# A nanobody against killer suppression protein HigA

The binder covers a surface of helices and loops on HigA from Mycobacteriaceae, where nonpolar side chains lie among charged ones. All structures and binding outcomes here are predictions from computer-built interfaces, not measurements.

Target sequence: MARLTASARVMQRDLGALRARKLAVRLAALRAVDFAVDLLPLPGRWHVLAGNWKGHMSADLDHPYRLLVRPREPAPLTGDGGIDWTATTAMTVVGIVDTH

Starting nanobody: EVQLVESGGGLVQAGGFLRLSCELRGSTFSAYGMAWFRQAPGKEREFVAGMGVRAYYAEFVKGRFTISRDNAKSTVYLQMSSLKPEDTAIYFCARFDLYSADGGPGGPDYWGRGTQVTVSS

This is the structural model for those sequences.
Amino acid sequence: MARLTASARVMQRDLGALRARKLAVRLAALRAVDFAVDLLPLPGRWHVLAGNWKGHMSADLDHPYRLLVRPREPAPLTGDGGIDWTATTAMTVVGIVDTH
Amino acid sequence: EVQLVESGGGLVQAGGFLRLSCELRGSTFSAYGMAWFRQAPGKEREFVAGMGVRAYYAEFVKGRFTISRDNAKSTVYLQMSSLKPEDTAIYFCARFDLYSADGGPGGPDYWGRGTQVTVSS
């Protein structure tokens, strides 16, 4: 991703060694891809979320935790008003969530 | 009815090259990104290269492999050069939907059966 933004709380958290390693890999992927859609085949089961997390993607960390990201606003949109992940070049790290 | 058919695998000496092909049948091609994965015996399947909008490569193959696609032929390619014995694996192509709406499992939705690449020392 050409740009990556993270909340101060995510960057200041005390993480276990496994979570920190997985997080570093996911952040490197975010920095390296040019478009958000290109995350989908990468390690970590990147996928678009629905329901309460509509407009976000997640990737796995150490179970049960996931990294949550979304487009930096304003998000590029398709003609139907959904997010255009093929045009999304900047992402915001929202945080780490428990999928419980 | 959707099928991914890989070809171009084989036996080559270290330092050699191969071109893998994967044809998507039974579906429109332009709505999908394509990716290559590999699996060596006893190891987990691992990402090699992908192309949704732009090519992206795993660190271990960057510089040696090039992914490309031909929409007229509904085919994605992996041009492999400077092959090493550790590249020996079954290579799978996969597709992922570029325009998926919300929800559901991410990543690849269809996989090929794979093509064997064997690199001798």

Numbering runs sequentially along each chain rather than following an antibody scheme. Each mutant is made from, and compared with, the current lead, meaning the best design so far.

## The CDR2 and CDR3 binding loops

Problem: Is Y56I likely to make the binder stickier toward the target?

Solution: Yes, it is predicted to be far stickier. In CDR2, Ile56 rests against the target's Ala32, Val33 and Leu42, just as tyrosine does. With the partners unchanged, a compact, branched hydrophobe plausibly fits this nonpolar patch better. Although the binder's framework Phe37 loses contact with target Pro41, this mutant becomes the current lead.

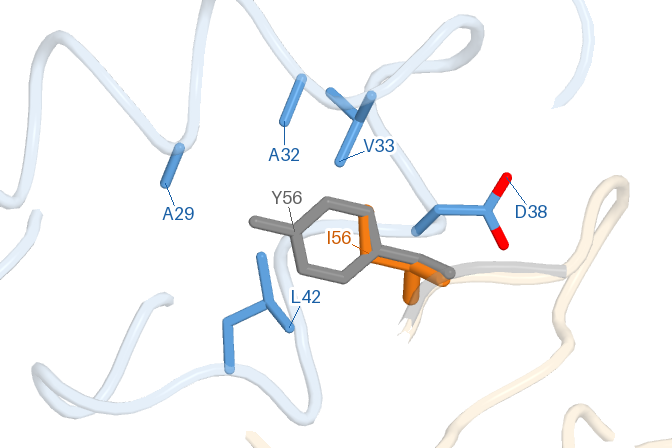
Y56I beside target Ala32, Val33 and Leu42, with the old side chain gray, the new one orange and target residues blue. Each close-up shows one of several predicted models, with close polar atoms joined by dashes; the text follows the consensus of the predictions, so the two can differ.

Problem: Does the D102L mutant bind less well than the current lead?

Solution: Yes, it is predicted to bind less well. Asp102 in CDR3 grazes target Val48, whereas leucine finds no steady partner. A greasy side chain probably gains little where it cannot be buried.

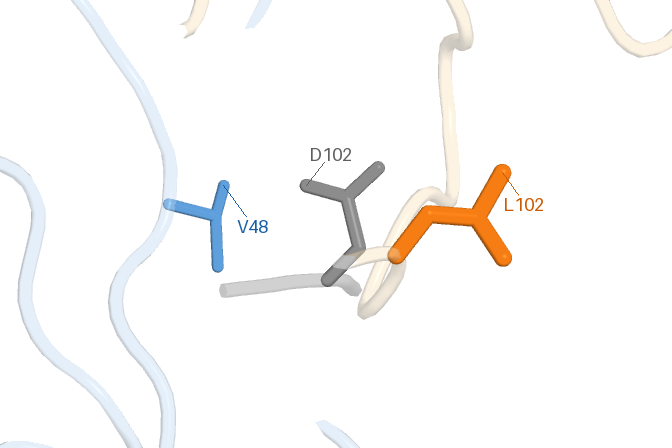
D102L beside target Val48.

Problem: Would the D97N mutant bind less well than the current lead?

Solution: Yes, far less well in the model. Asp97 in CDR3 only brushes target Val37 and Leu40, yet the mutant cannot be placed reliably. These contacts do not explain the loss; the charge may help organize the loop.

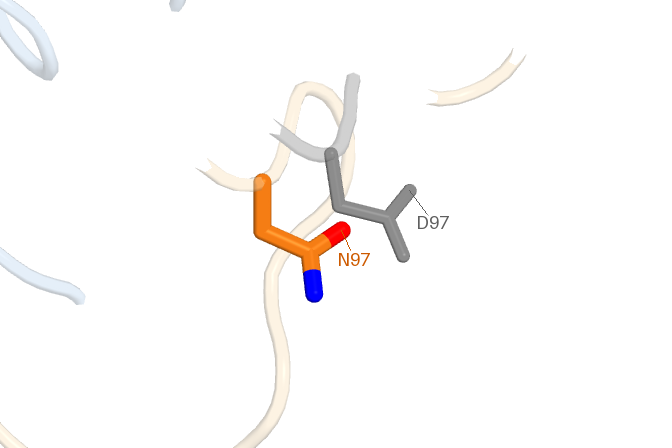
The D97N substitution in close-up.

Problem: If you try D102N/G106P, what outcome do you anticipate?

Solution: A large predicted improvement. In CDR3, Asn102 trades a glancing contact with target Val48 for a hydrogen bond to target Lys54. Gly106 skims the target's Trp46 and His47, whereas proline packs against its Arg45 and His47 and may stiffen the loop. Neither substitution can be credited alone, and both join Y56I in the current lead.

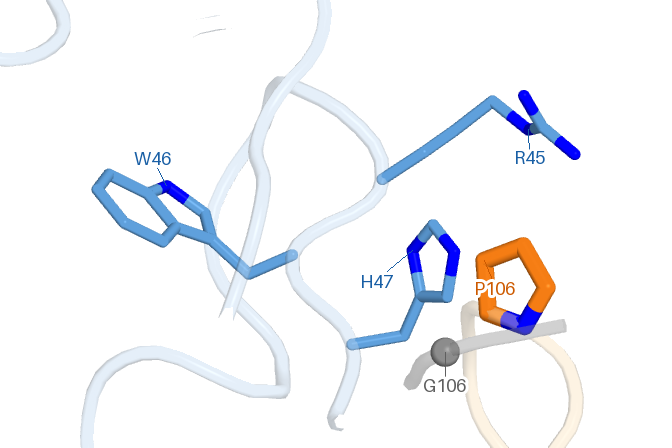
G106P beside target Arg45, Trp46 and His47.

Problem: Would you keep the I56D mutant or drop it?

Solution: Drop it; predicted binding suffers greatly. Isoleucine covers target Ala32, Val33 and Leu42, but aspartate yields no trustworthy binding arrangement. Burying a charge against that nonpolar patch is probably costly.

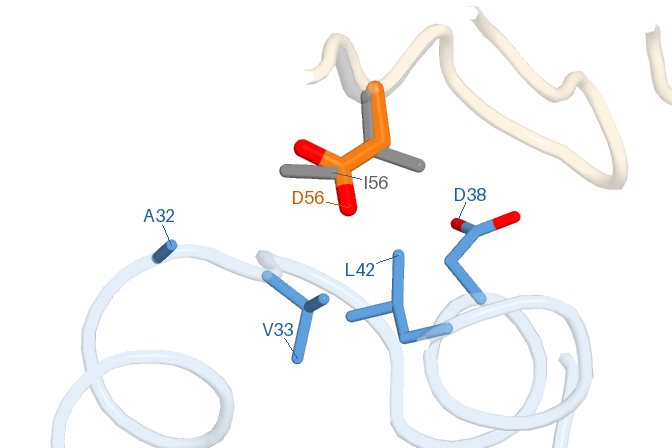
I56D laid onto the earlier design's pose, near target Ala32, Val33, Asp38 and Leu42.

Problem: Is the V53I/P106G mutant a better binder than the current lead?

Solution: No, it is predicted to be far poorer. In the lead, CDR2's Val53 meets target Phe35, Thr86 and Asp38, while Pro106 meets target Arg45 and His47. The mutant's placement is uncertain. Extra bulk at 53, a floppier CDR3 or both could be responsible.

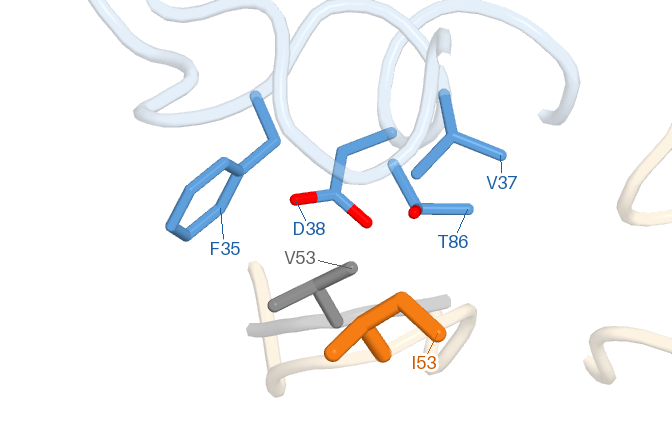
V53I beside target Phe35, Val37, Asp38 and Thr86.

## Around the target's Val37 and Asp38

Problem: Is I56H/F96L likely to make the binder stickier?

Solution: No, it is predicted to be far less sticky, and it sits differently. His56 leaves the nonpolar patch for target Phe35 and a hydrogen bond to target Asp38. CDR3's residue 96 moves from the target's Leu40 and Pro41 to its Asp34, Phe35 and Thr89. Altering two hydrophobic anchors may undermine the original orientation.

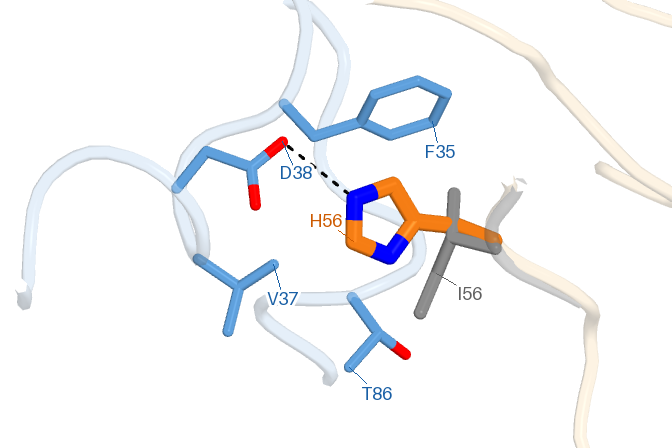
I56H near target Phe35 and Asp38, with the old binder laid onto the new pose.

Problem: Does the G52A/N102E mutant bind less well than the current lead?

Solution: Yes, computed binding is far weaker. In CDR2, Ala52 keeps the backbone hydrogen bond to target Asp38 and adds contact with target Val37. Glu102 loses the bond to target Lys54, despite their opposite charges, and merely grazes target Ala50. That loss may matter, as may crowding at 52.

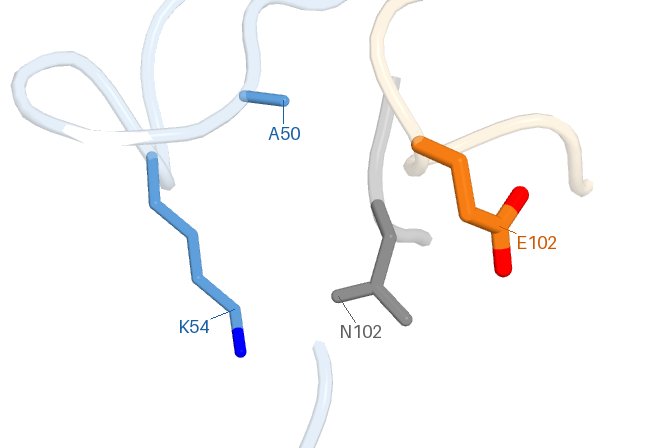
N102E beside target Ala50 and Lys54.

Problem: Would the L98I/P106V mutant bind less well than the current lead?

Solution: Yes, it is expected to bind less well. In CDR3, Ile98 retains target Val37 and gains target Thr86, which the binder's Tyr99 loses. Val106 keeps proline's partners, and the binder's Val53 gains target Val37. The contacts give no clear cause, though valine lacks proline's backbone restraint.

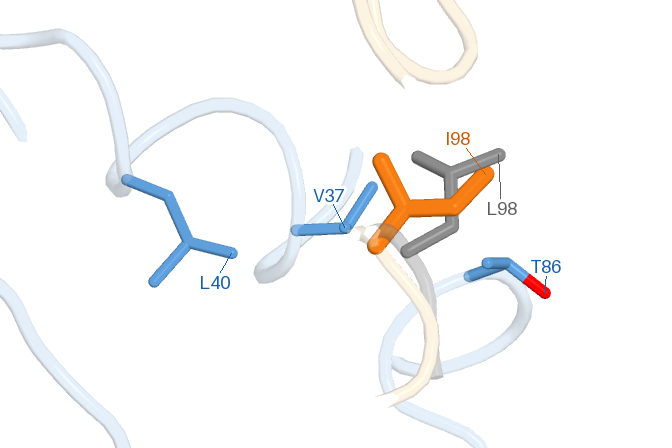
L98I beside target Val37, Leu40 and Thr86.

## The target's Ala32–Phe35 stretch and Arg45–Ala50 loop

Problem: If you try I56P, what outcome do you anticipate?

Solution: A large predicted decline. Proline keeps target Leu42 but exchanges the target's Ala32 and Val33 for Asp38. Its ring probably covers the nonpolar patch poorly and may distort the CDR2 backbone.

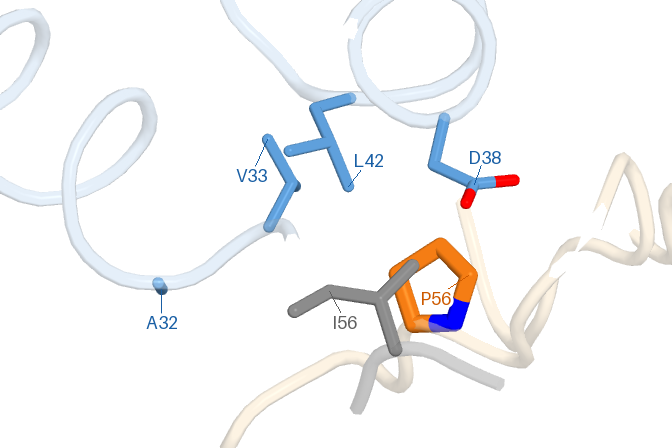
I56P beside target Ala32, Val33, Asp38 and Leu42.

Problem: Would you keep the G103Y mutant or drop it?

Solution: Drop it; modelled binding suffers. Gly103 in CDR3 lies lightly along target Val48, Leu49 and Ala50, while tyrosine leans on Ala50 alone. Glycine's small size or flexibility may help the two loops meet.

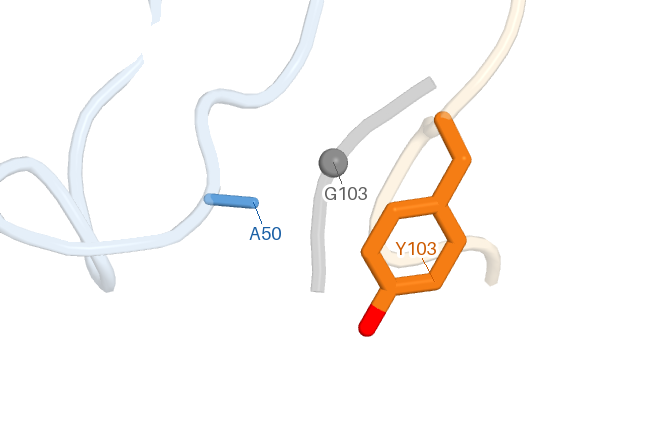
G103Y near target Ala50, with the old binder laid onto the new pose.

Problem: Is the R54Y/I56L mutant a better binder than the current lead?

Solution: No, it is computed to be far poorer, with no dependable placement. The lead's Arg54, in CDR2, lies against target Asp34 and Phe35 and forms a salt bridge with that aspartate, which tyrosine cannot do. Leucine also branches differently from Ile56 and may fit the nonpolar patch less well. The effects cannot be separated.

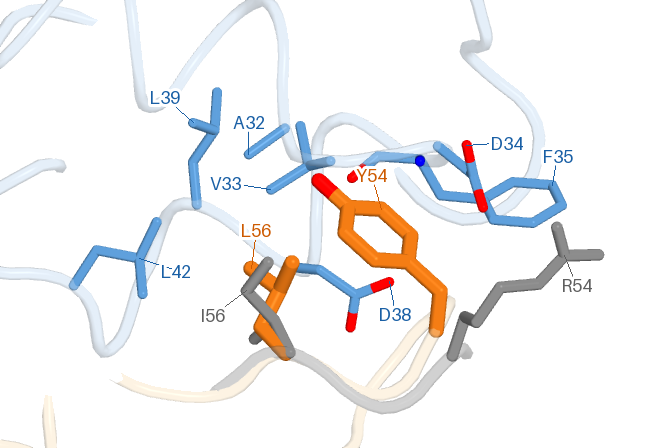
R54Y/I56L laid onto the earlier design's pose, near target Val33, Asp34, Phe35 and Leu42.

Problem: Is R54W/I56N likely to make the binder stickier?

Solution: No, it is expected to be far less sticky, and no convincing complex emerges. Tryptophan removes the positive charge facing target Asp34, while asparagine replaces the hydrophobe on target Ala32, Val33 and Leu42. Either change could be damaging.

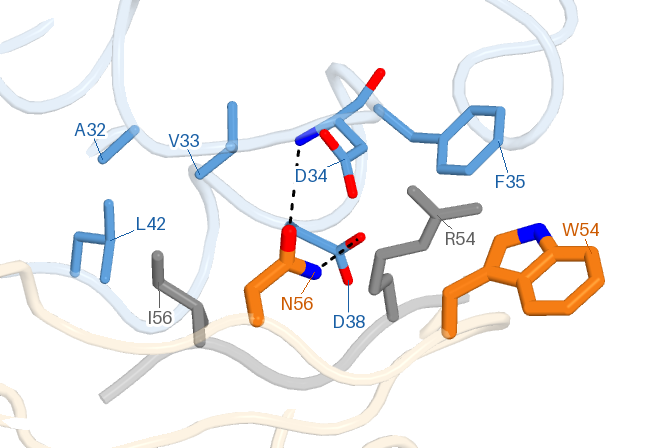
R54W/I56N beside target Ala32, Val33, Asp34, Phe35 and Leu42.

Problem: Does the R54K/Y99F mutant bind less well than the current lead?

Solution: No, it is predicted to bind about as well. Lys54 preserves arginine's packing, the salt bridge to target Asp34 and the backbone hydrogen bond to target Asp38. Phe99, like tyrosine, rests on target Thr86. A positive charge and an aromatic ring seem sufficient here. The lead stays unchanged.

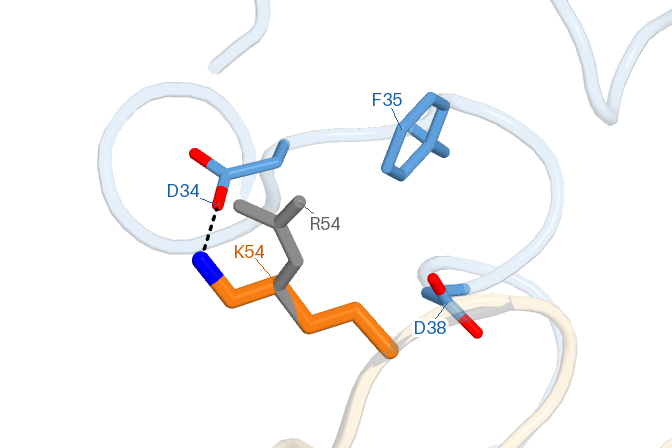
R54K beside target Asp34, Phe35 and Asp38.

Problem: Would the V53I/G103A mutant bind less well than the current lead?

Solution: Yes, less well by prediction. Ile53 keeps valine's contacts with target Phe35, Thr86 and Asp38, and Ala103 presses on target Leu49 and Ala50, which glycine only brushes. The contacts leave the decline unexplained, though either site may have little spare room.

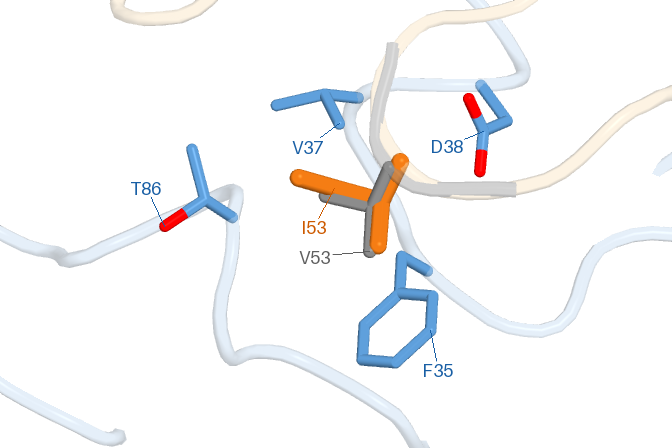
V53I beside target Phe35, Val37, Asp38 and Thr86.

Problem: If you try P106L, what outcome do you anticipate?

Solution: A large decline in computed binding. Proline's packing against target Arg45 and His47 dwindles to a faint touch on His47. The binder's Ala35 and Phe96 gain target Pro41 and Val37, respectively, without compensating. This lone substitution suggests that proline's shape or rigidity matters more than greasiness.

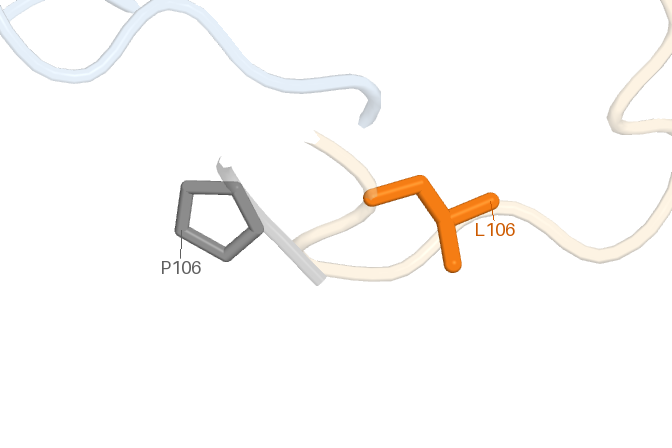
P106L, with the old binder laid onto the new pose.

Problem: Would you keep the M51F/P106D mutant or drop it?

Solution: Drop it; predicted binding suffers badly. CDR2's residue 51 hardly reaches target Asp38 before or after. Asp106 loses target Arg45 and His47, and the binder's framework Phe47 loses target Pro43. Removing proline is a plausible cause, but Phe51 may contribute.

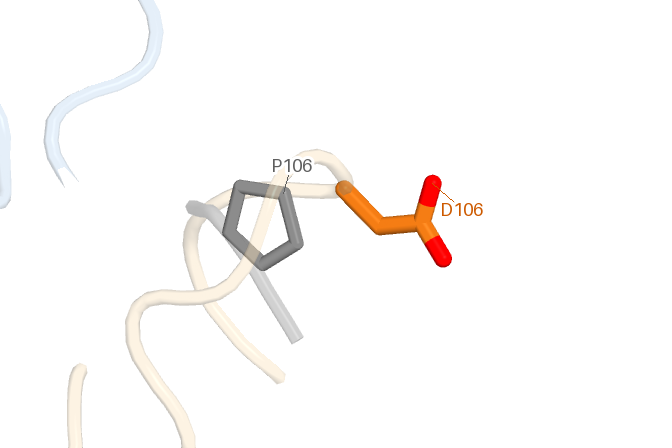
P106D, with the old binder laid onto the new pose.

Problem: Is the G103M mutant a better binder than the current lead?

Solution: No, it is modelled as poorer. Methionine settles on target Ala50, giving up glycine's light contacts with target Val48 and Leu49. As with tyrosine, a side chain here probably hinders the loop's fit.

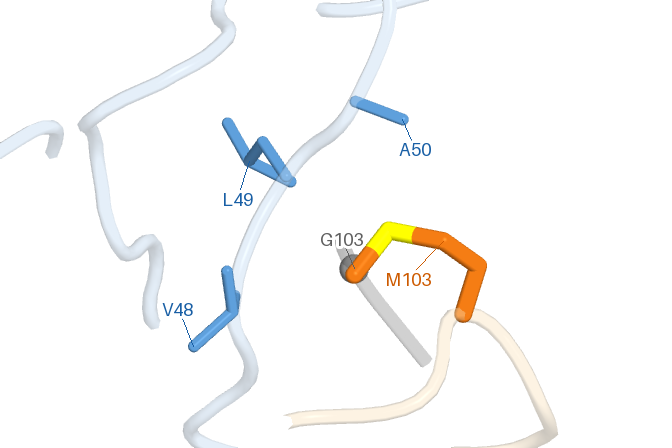
G103M beside target Val48, Leu49 and Ala50.

## The whole interface

The best design carries Y56I/D102N/G106P and is predicted to bind far better than the starting nanobody, with a confidently modelled interface.

Final sequence: EVQLVESGGGLVQAGGFLRLSCELRGSTFSAYGMAWFRQAPGKEREFVAGMGVRAIYAEFVKGRFTISRDNAKSTVYLQMSSLKPEDTAIYFCARFDLYSANGGPPGPDYWGRGTQVTVSS

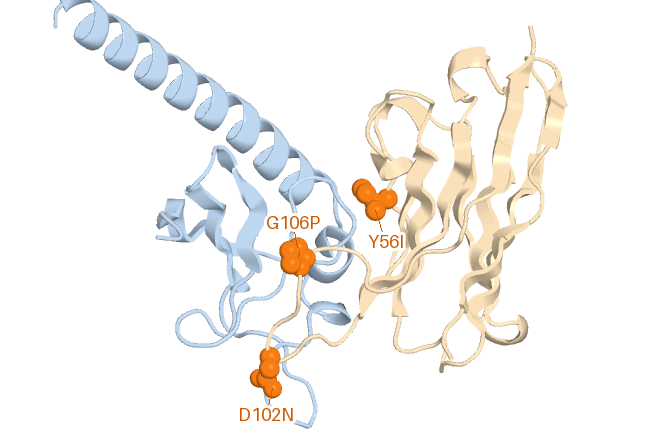
The final complex, with the target pale blue, the binder pale orange and the Y56I/D102N/G106P side chains as orange spheres.

In the binder's CDR2, the predictions favor isoleucine at 56 on the nonpolar patch, a positive charge at 54 facing target Asp34, and Gly52 and Val53, whose backbones join that of residue 54 in bonding to target Asp38. The binder's Phe47, Phe96, Leu98 and an aromatic ring at 99 supply further packing.

In CDR3, they favor proline at 106 against target Arg45 and His47, together with asparagine at 102 bonding to target Lys54. They also favor retaining Asp97 and Gly103, the latter next to Gly104 and its backbone hydrogen bond with target Val48.

They disfavor aspartate or proline at binder position 56, leucine at 102 or 106, and bulk at 103. Added contacts alone do not ensure better predicted binding.